Sequence variants of a nanobody against a KTSC domain-containing protein from Fusobacterium

The target was a KTSC domain-containing protein from Fusobacterium, and the sequence used may be one domain of it: MDNIFLKNLDSELLKHLEYIPDKNILVVTFQNNNEYLYENVTSEIFETLKTAKSNPLYEYSYGKCFHRLIRSFPDVYIFHKIG
The binder was a nanobody, numbered here sequentially along the chain, and its starting sequence was: QVQLVESGGGLVQAGGSLRLSCAASGNFFDFDIVGWYRQTPGSQRELVATIVIDSGNSAGNTNYVDSVKGRFTISGDNAKNTVYLQMSSLKPEDTAVYYCNLDRLVRRQGGFDNYWGQGTQVTVSS

In silico complex, binder last:
């Protein structure tokens, strides 16, 4: 099981991303140090978020990508505030 | 540091039911992610079901692979430090060793600590 940890993102909103591929779990640490766990985040969704800085659809922004793909759909991406 | 012990496996006829238990050596923490996996000889372990432990919301959130939806139910009893897999309408293809797995968030370093149980055999005969 190869979990993925991306630290210190170039983002005004997102600080860290941690991903468990086989359980479809994403943990997001925000720049204010709040932490959220998101369920149902498939590898395709995570890869899109991971590569946001090269994607004009999300204006090359991790924050915009996260909001438009995940945060806008709370009935799909069930979330828990964990810290 | 966490020991996981599965129980409840055995031999059952097709169409039957079993309940597997995964007992932890200590309390589950909120946002522990507990999964059941299964494995047949010569194959990789495959995920069956997951539950996210959340005592502030008494209904833990659960997910299943398509092949077991409607037949298997994962649930937790945090007072007993136990996660269950209720298996119904069992088929011979459900025959496998079933493993309990825990991912626990490591707050200061990031990442997850990962723990596996020893497994329990489920055999479904026709």
């Amino acid at each position: 099981m190869d979990n993925i940890f991306l630290k210190n993102l170039d983002s005004e909103l997102l600080k860290h991303l941690e991903y468990i591929p086989d359980k479809n779990i994403l943990v997001v640490t925000f720049q204010n140090n709040n932490e959220y766990l998101y369920e149902n985040v498939t590898s395709e969704i995570f890869e899109t978020l991971k590569t946001a800085k090269s994607n004009p659809l999300y204006e090359y922004s991790y924050g915009k990508c996260f909001h438009r793909l995940i945060r806008s759909f709370p009935d799909v991406y069930i979330f828990h505030k964990i810290g | 540091q966490v020991q996981l012990v599965e129980s409840g496996g055995g031999l059952v006829q097709a169409g039957g039911s079993l309940r597997l238990s995964c007992a932890a050596s200590g309390n589950f923490f909120d946002f522990d992610i507990v999964g059941w996996y299964r494995q047949t000889p010569g194959s990789q372990r495959e995920l069956v079901a997951t539950i996210v432990i959340d005592s502030g919301n008494s209904a833990g959130n659960t997910n299943y692979v398509d092949s077991v939806k409607g037949r298997f139910t994962i649930s937790g009893d945090n007072a007993k430090n136990t996660v269950y897999l209720q298996m119904s309408s069992l088929k011979p293809e459900d025959t496998a060793v079933y493993y309990c797995n825990l991912d626990r968030l490591v707050r200061r370093q990031g990442g997850f600590d990962n723990y596996w149980g020893q497994g329990t055999q489920v055999t479904v005969s026709s």
All structures and binding effects described here were computed, not measured, and any of them could be wrong.

Think of Ile33 to Thr, in CDR1, as a severe downgrade to predicted binding. In the parent, here the starting design, Ile33 packed against target residues Lys23, Ile25 and Leu37, and its backbone hydrogen-bonded to Lys23. With Thr33 the model could not settle on a way for the two proteins to meet. Thr is smaller and more polar than Ile, which probably suits a patch containing Ile25 and Leu37 less well. The parent was kept.

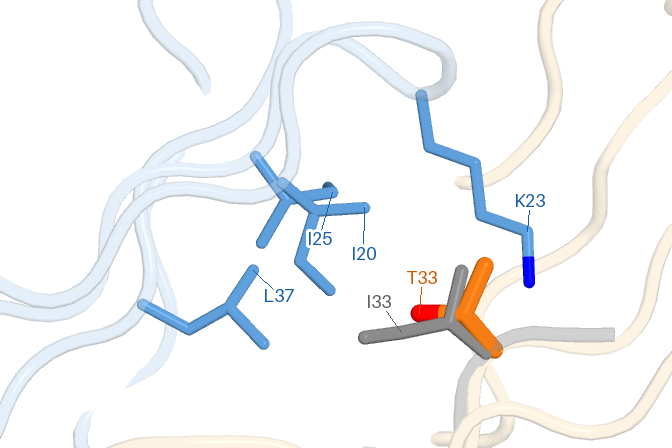
Ile33 to Thr, laid onto the parent's pose, with target residues Ile20, Lys23, Ile25 and Leu37; the old side chain is gray, the new one orange and the target's residues blue. Only one of the repeated predictions is pictured each time, with dashes for its possible hydrogen bonds; a bond that most other predictions lack is treated as absent in the text.

Thr50 to Gly, in CDR2, rendered the binder far less potent at binding the target, according to the prediction. Thr50 had packed against the target's Lys23. Gly50 has no side chain with which to replace that contact, and the modelled complex lost its well-defined arrangement. The missing side chain is a plausible cause, although the loss looks large for a single contact. The parent stayed as it was.

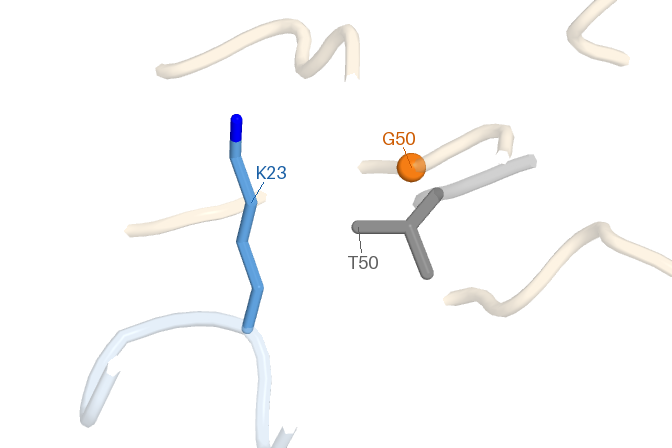
Thr50 to Gly, with target residue Lys23.

Checked in silico, Arg107 to Ala, in CDR3, looked like a major binder downgrade. Arg107 had formed a salt bridge with the target's Glu35, and its side chain had hydrogen-bonded to the backbone of the target's Ile82. Ala is small and uncharged and can do neither, and no trustworthy placement of the binder emerged. Leaving the negative charge of Glu35 without its partner probably contributed. The mutation was not carried forward.

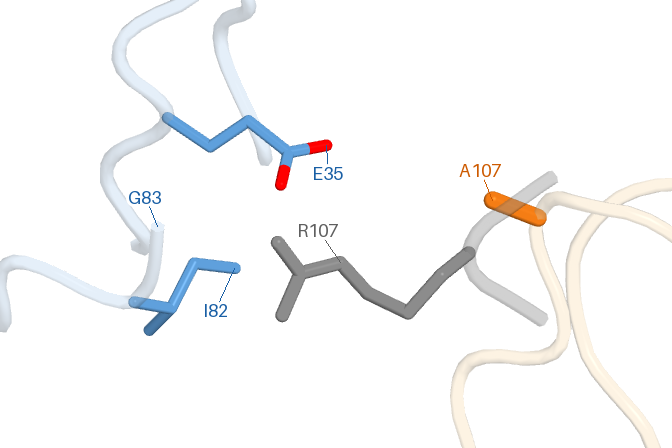
Arg107 to Ala, laid onto the parent's pose, with target residues Glu35, Ile82 and Gly83.

The binder with three CDR3 mutations, Asp103 to Phe, Leu105 to Tyr and Arg107 to Lys, was predicted to bind the target far less avidly than the parent. Asp103 had packed against the target's Ile20 and formed a salt bridge with Lys23, Leu105 had only grazed Glu18 and Ile82, and Arg107 had made the contacts to Glu35 and Ile82 already described. The variant gave no reliable pose. Phe103 cannot offer Lys23 a negative charge, which is one likely problem, but the three effects cannot be separated. The parent was retained.

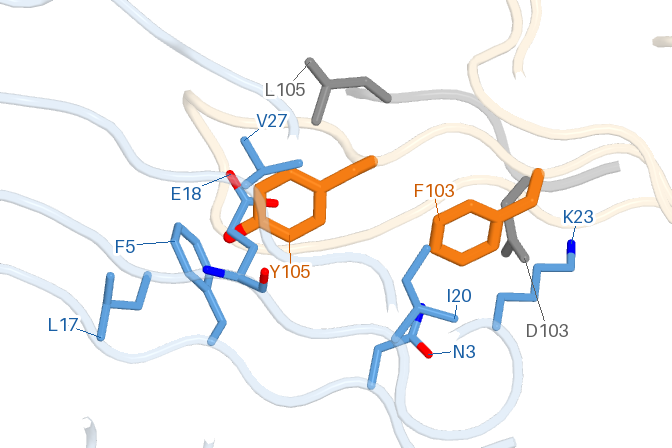
Asp103 to Phe and Leu105 to Tyr, laid onto the parent's pose, with target residues Asn3, Phe5, Leu17, Glu18, Ile20, Lys23 and Val27.

Think of Leu105 to Trp, in CDR3, as a downgrade to predicted binding. Here the model did place the new residue. Where Leu105 had made only slight contact with the target's Glu18 and Ile82, Trp105 packed against Glu18, Val27, Glu35 and Ile82 and hydrogen-bonded to Glu35. The binder's Arg107 also gained packing against Glu35 and Gly83. These contacts do not explain the poorer result; they show only that a longer list of contacts need not mean a better predicted binder. Leu105 was kept.

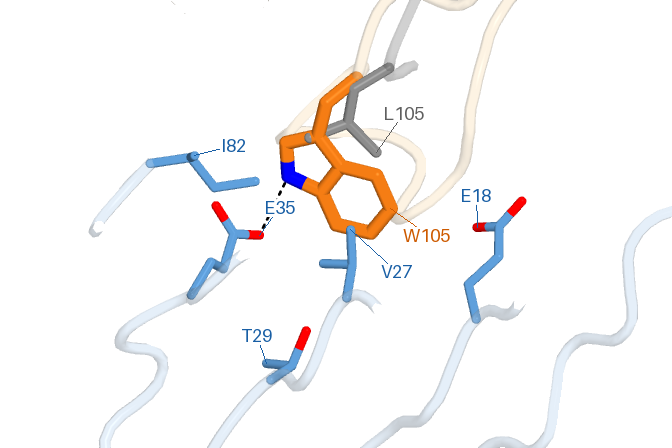
Leu105 to Trp, with target residues Glu18, Val27, Thr29, Glu35 and Ile82.

Gly35 to Asp, at the end of CDR1, rendered the binder far less potent in the prediction. Gly35 had come only lightly against the target's Lys23, and the variant had no dependable pose. Charge alone would not have forecast this, since a negative Asp might be expected to suit a positive Lys. A likelier reason is size: the position may have no room for a side chain. Gly35 remained in the parent.

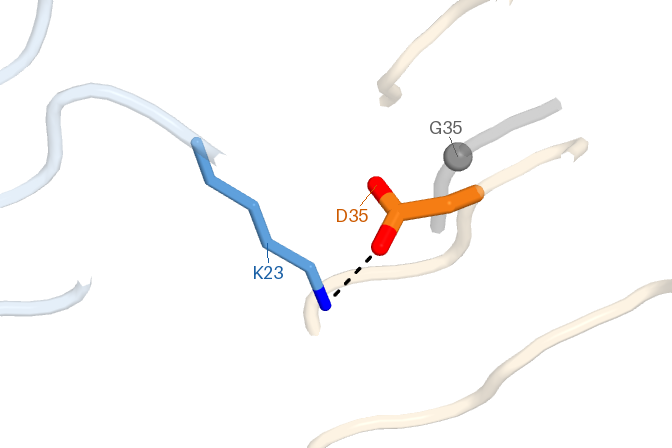
Gly35 to Asp, with target residue Lys23.

Checked in silico, the combination of Ile33 to Leu in CDR1 with Asp103 to Thr and Phe112 to Gly in CDR3 looked like a major binder downgrade. Ile33 and Asp103 had both engaged the target's Lys23, the first by packing and a backbone hydrogen bond, the second by a salt bridge. Phe112 had packed against the target's Glu18, Ile20 and Val27. The model found no convincing arrangement for the variant. Gly112 has no side chain to fill the place of an aromatic ring, a probable weakness, but the result cannot be assigned to any one mutation. The parent was unchanged.

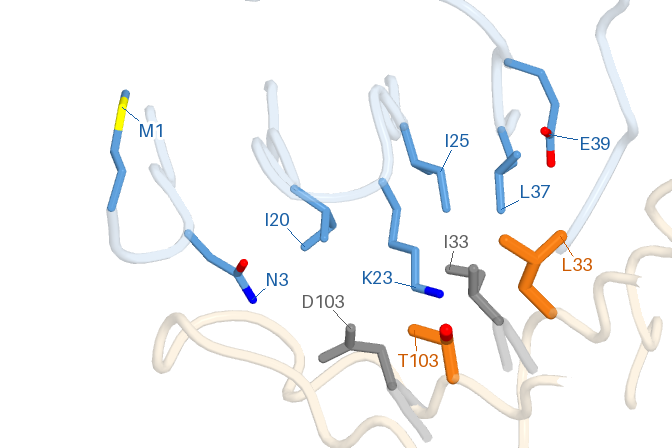
Ile33 to Leu and Asp103 to Thr, with target residues Met1, Asn3, Ile20, Lys23, Ile25, Leu37 and Glu39.

The binder with Val52 to Ile, in CDR2, was predicted to bind the target more avidly than the parent. Val52 had packed against the target's Glu39 and His80; Ile52 packed against Ile25 and Glu39. Elsewhere, the binder's Asn61 gained packing against His80 and Asp103 gained a hydrogen bond to the target's Asn3, while Asp54 lost its hydrogen bond to His80. The slightly larger hydrophobic side chain probably suited Ile25. This variant became the new parent.

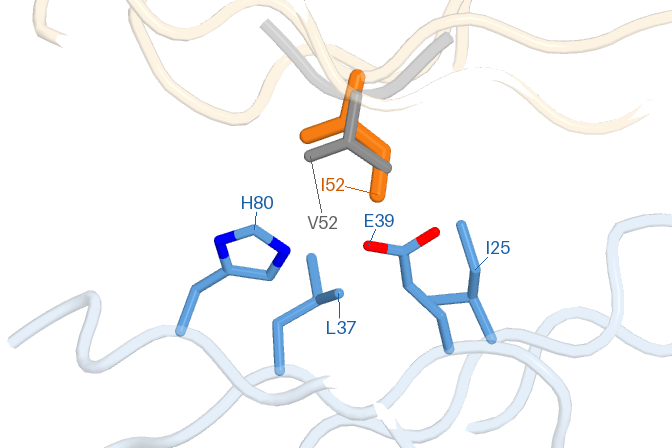
Val52 to Ile, with target residues Ile25, Leu37, Glu39 and His80.

Think of Ile33 to Thr, now made in the parent carrying Ile52, as a severe downgrade to predicted binding. In this parent Ile33 packed against the target's Lys23 and Ile25 and kept its backbone hydrogen bond to Lys23. With Thr33 the modelled interface again failed to hold one clear form. The repeat suggests that Ile52 could not compensate for a smaller, more polar residue at position 33. The parent kept Ile33.

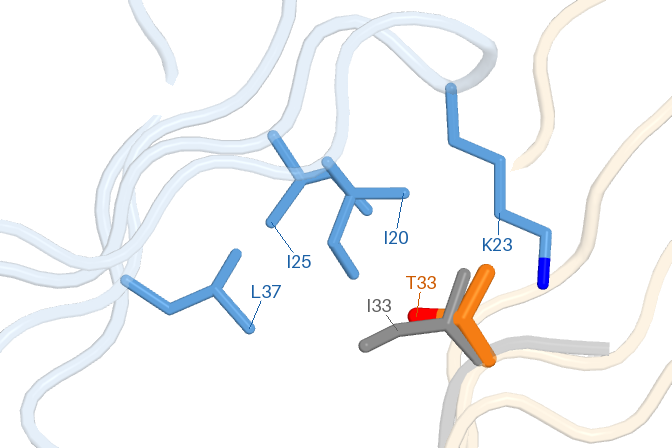
Ile33 to Thr, laid onto the parent's pose, with target residues Ile20, Lys23, Ile25 and Leu37.

Ile52 to Val and Ser55 to Arg in CDR2, together with Asn114 to Tyr in CDR3, rendered the binder far less potent in the prediction. Ile52 had packed against the target's Ile25 and Glu39, whereas Ser55 and Asn114 had made no steady contact with the target. The variant produced no reliable pose. Val52 had been tolerated in the starting design, so one or both of the bulkier residues, Arg55 and Tyr114, probably added to the harm. None of the three was adopted.

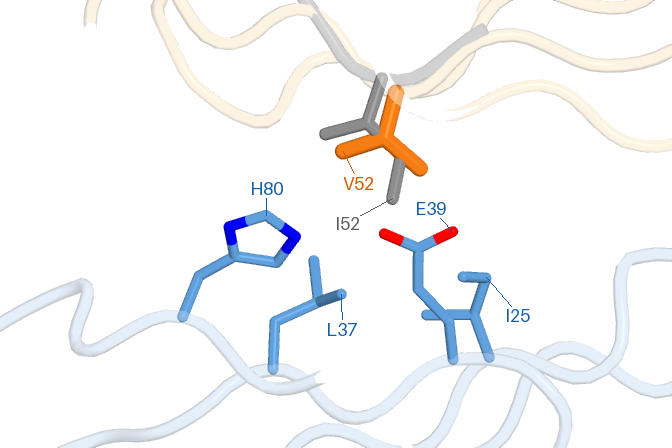
Ile52 to Val, with target residues Ile25, Leu37, Glu39 and His80.

Checked in silico, Gly111 to Ala, in CDR3, looked like a binder downgrade. The backbone of Gly111 had hydrogen-bonded to the target's Glu18. Ala111 packed against the target's Phe5 instead, and the hydrogen bond was gone. Even one added methyl group may have been enough to disturb this close backbone contact, and the new packing did not make up for it in the prediction. Gly111 was kept.

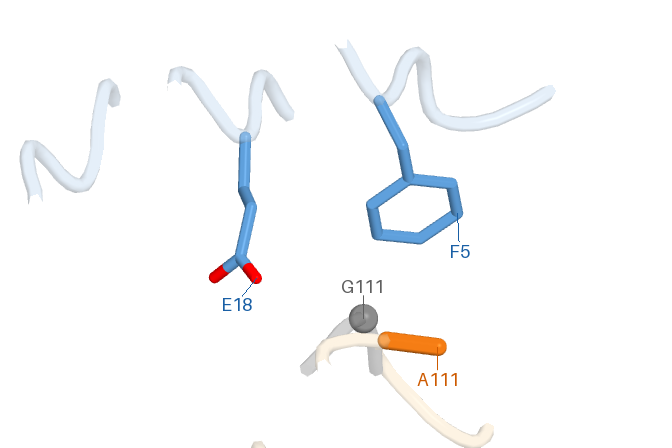
Gly111 to Ala, with target residues Phe5 and Glu18.

The binder with Ile33 to Tyr in CDR1, Ile52 to Val in CDR2 and Phe112 to Leu in CDR3 was predicted to bind the target far less avidly than the parent. Ile33 had packed against the target's Lys23 and Ile25, Ile52 against Ile25 and Glu39, and Phe112 against Ile20 and Val27. No well-supported pose came out of the model. Tyr33 may have been too large and too polar for the place Ile33 had filled, but the three mutations were not tested apart here. The parent did not change.

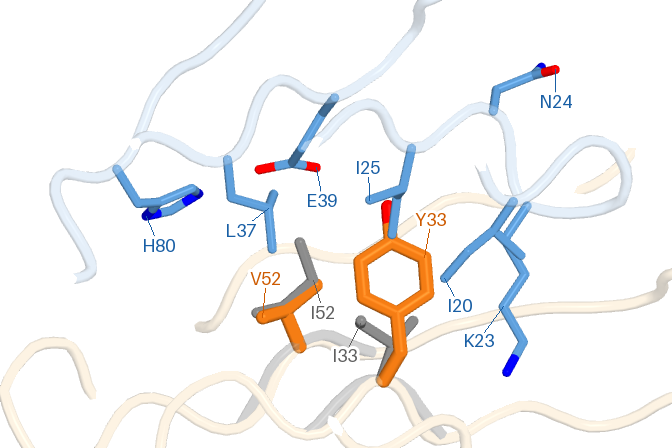
Ile33 to Tyr and Ile52 to Val, laid onto the parent's pose, with target residues Ile20, Lys23, Asn24, Ile25, Leu37, Glu39 and His80.

Think of Gly110 to Thr, in CDR3, as a severe downgrade to predicted binding. Gly110 had lightly touched the target's Phe5 and Glu18, and Thr110 packed against Phe5 and His16. The variant was therefore placed, and with more packing at this position, yet it fared much worse. Crowding by the added side chain is possible, but the contacts alone do not show it. Gly110 stayed in the parent.

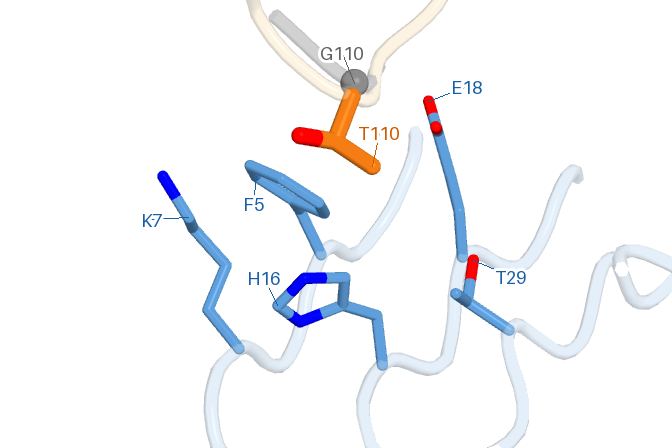
Gly110 to Thr, with target residues Phe5, Lys7, His16, Glu18 and Thr29.

Phe31 to Tyr in CDR1, with Arg107 to Tyr and Gly111 to His in CDR3, rendered the binder far less potent in the prediction. Phe31 had packed against the target's Ile82, Arg107 had bridged to Glu35 and hydrogen-bonded to the backbone of Ile82, and the backbone of Gly111 had hydrogen-bonded to Glu18. The model offered no credible pose for the variant. Tyr107 lacks the positive charge that had paired with Glu35, a likely part of the loss, though the shares of the three mutations remain unknown. The parent was kept.

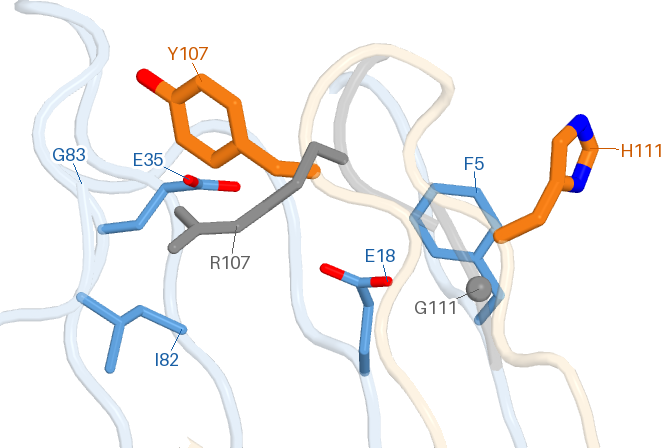
Arg107 to Tyr and Gly111 to His, laid onto the parent's pose, with target residues Phe5, Glu18, Glu35, Ile82 and Gly83.

Checked in silico, Thr50 to Tyr, in CDR2, looked like a binder upgrade. Thr50 had packed only against the target's Lys23; Tyr50 packed against Lys23, Ile25 and Glu39 and hydrogen-bonded to Glu39. The binder's Ile52 also gained packing against Leu37 and His80. In exchange, Ile33 lost its backbone hydrogen bond to Lys23, Asn61 its packing against His80, and Asn63 its hydrogen bond to Glu39. A large aromatic residue with a hydroxyl group probably suited this mix of hydrophobic and charged neighbors. The variant became the new parent.

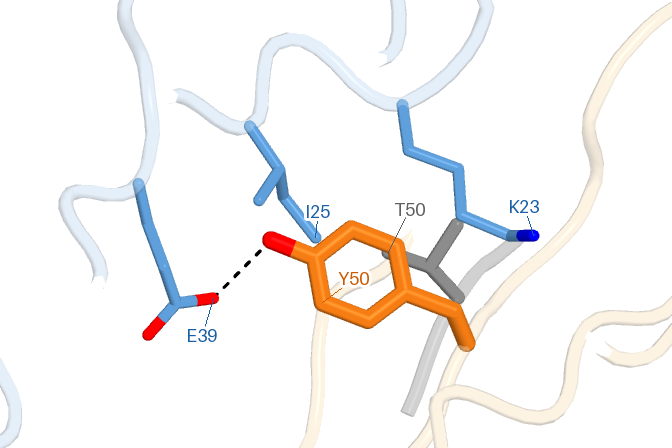
Thr50 to Tyr, with target residues Lys23, Ile25 and Glu39.

The binder with Gly56 to Ser in CDR2, and Gln109 to Gly and Phe112 to Leu in CDR3, was predicted to bind the target more avidly than the parent. Position 56 made no steady contact before or after. Position 109 touched the target only lightly in both, and Leu112 packed against Asn3 and Ile20 where Phe112 had packed against Glu18, Ile20 and Val27. The binder's Arg108 gained a salt bridge with Glu35, together with packing against Asn33 and a hydrogen bond to its backbone, while Ile52 lost its packing against His80. The new charge pairing may have helped, but which mutation brought it about is unresolved. All three were carried into the new parent.

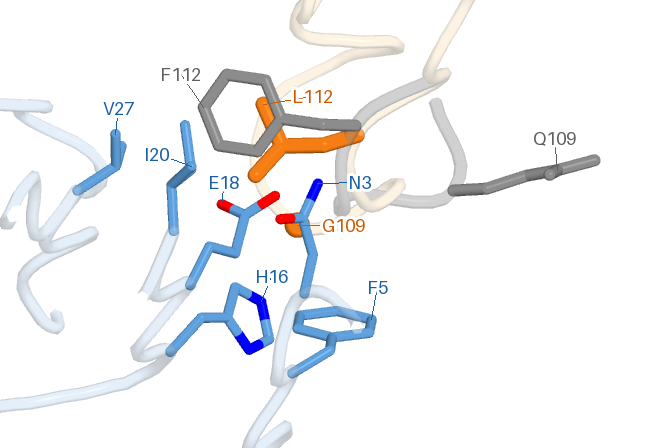
Phe112 to Leu and Gln109 to Gly, with target residues Asn3, Phe5, His16, Glu18, Ile20 and Val27.

Think of Phe31 to Gly, in CDR1, as a downgrade to predicted binding. Phe31 had packed against the target's Ile82, while Gly31 only skimmed Leu37 and Ile82. The binder's Ile52, Leu105 and Leu112 gained packing against His80, Glu35 and Glu18 respectively, but Arg108 lost all its contacts with Asn33 and Glu35. Loss of the aromatic side chain probably weakened the hold on Ile82; why Arg108 also let go is not clear from the contacts. Phe31 was kept.

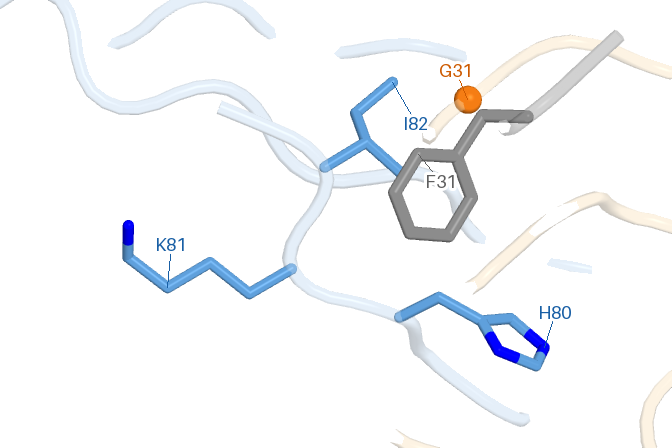
Phe31 to Gly, with target residues His80, Lys81 and Ile82.

The best design overall was therefore the parent of that last variant. It carried Thr50 to Tyr, Val52 to Ile, Gly56 to Ser, Gln109 to Gly and Phe112 to Leu, and was predicted to bind far better than the starting design: QVQLVESGGGLVQAGGSLRLSCAASGNFFDFDIVGWYRQTPGSQRELVAYIIIDSSNSAGNTNYVDSVKGRFTISGDNAKNTVYLQMSSLKPEDTAVYYCNLDRLVRRGGGLDNYWGQGTQVTVSS

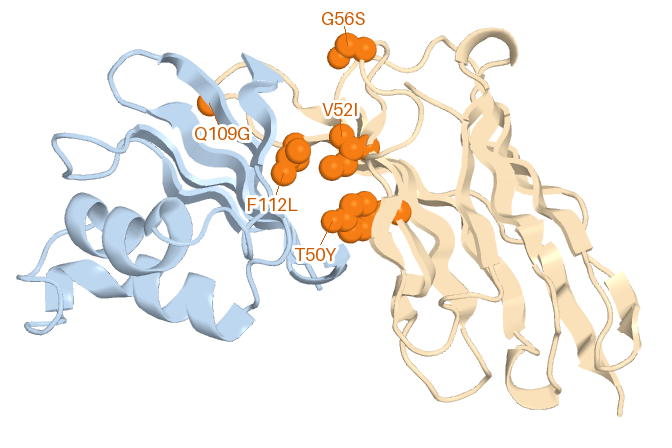
The whole final complex, with the target pale blue, the binder pale orange and the side chains that differ from the starting design shown as orange spheres.

Taken together, the predictions favor a binder that sets hydrophobic side chains against the target's Ile25, Leu37 and Ile82 and matches charges at Lys23 and Glu35. Position 33 favored Ile: Thr failed there twice on its own, and Leu and Tyr failed in combinations. Position 50 favored a large aromatic residue that can also hydrogen-bond, with Tyr ahead of Thr and Gly far behind. Position 52 favored Ile over Val, and position 31 favored Phe over Gly; Tyr at 31 was tried only alongside other mutations.

In CDR3, Asp103 is worth keeping for its salt bridge with Lys23, although its replacements were never tested alone. Glu35 appears to want a positively charged partner. Arg107 filled that role at first, and losing it was costly, whereas in the final model Arg108 held the salt bridge; whether Arg107 was still needed there was not tested. Position 112 is less certain, since Leu appeared in one failed combination and one successful one.

The predictions advise against adding side chains at Gly35, Gly110 or Gly111, and against Trp at position 105, even where the added bulk brings new contacts. The benefit of Ser56, Gly109 and Leu112 should be credited to the group until each has been tried alone.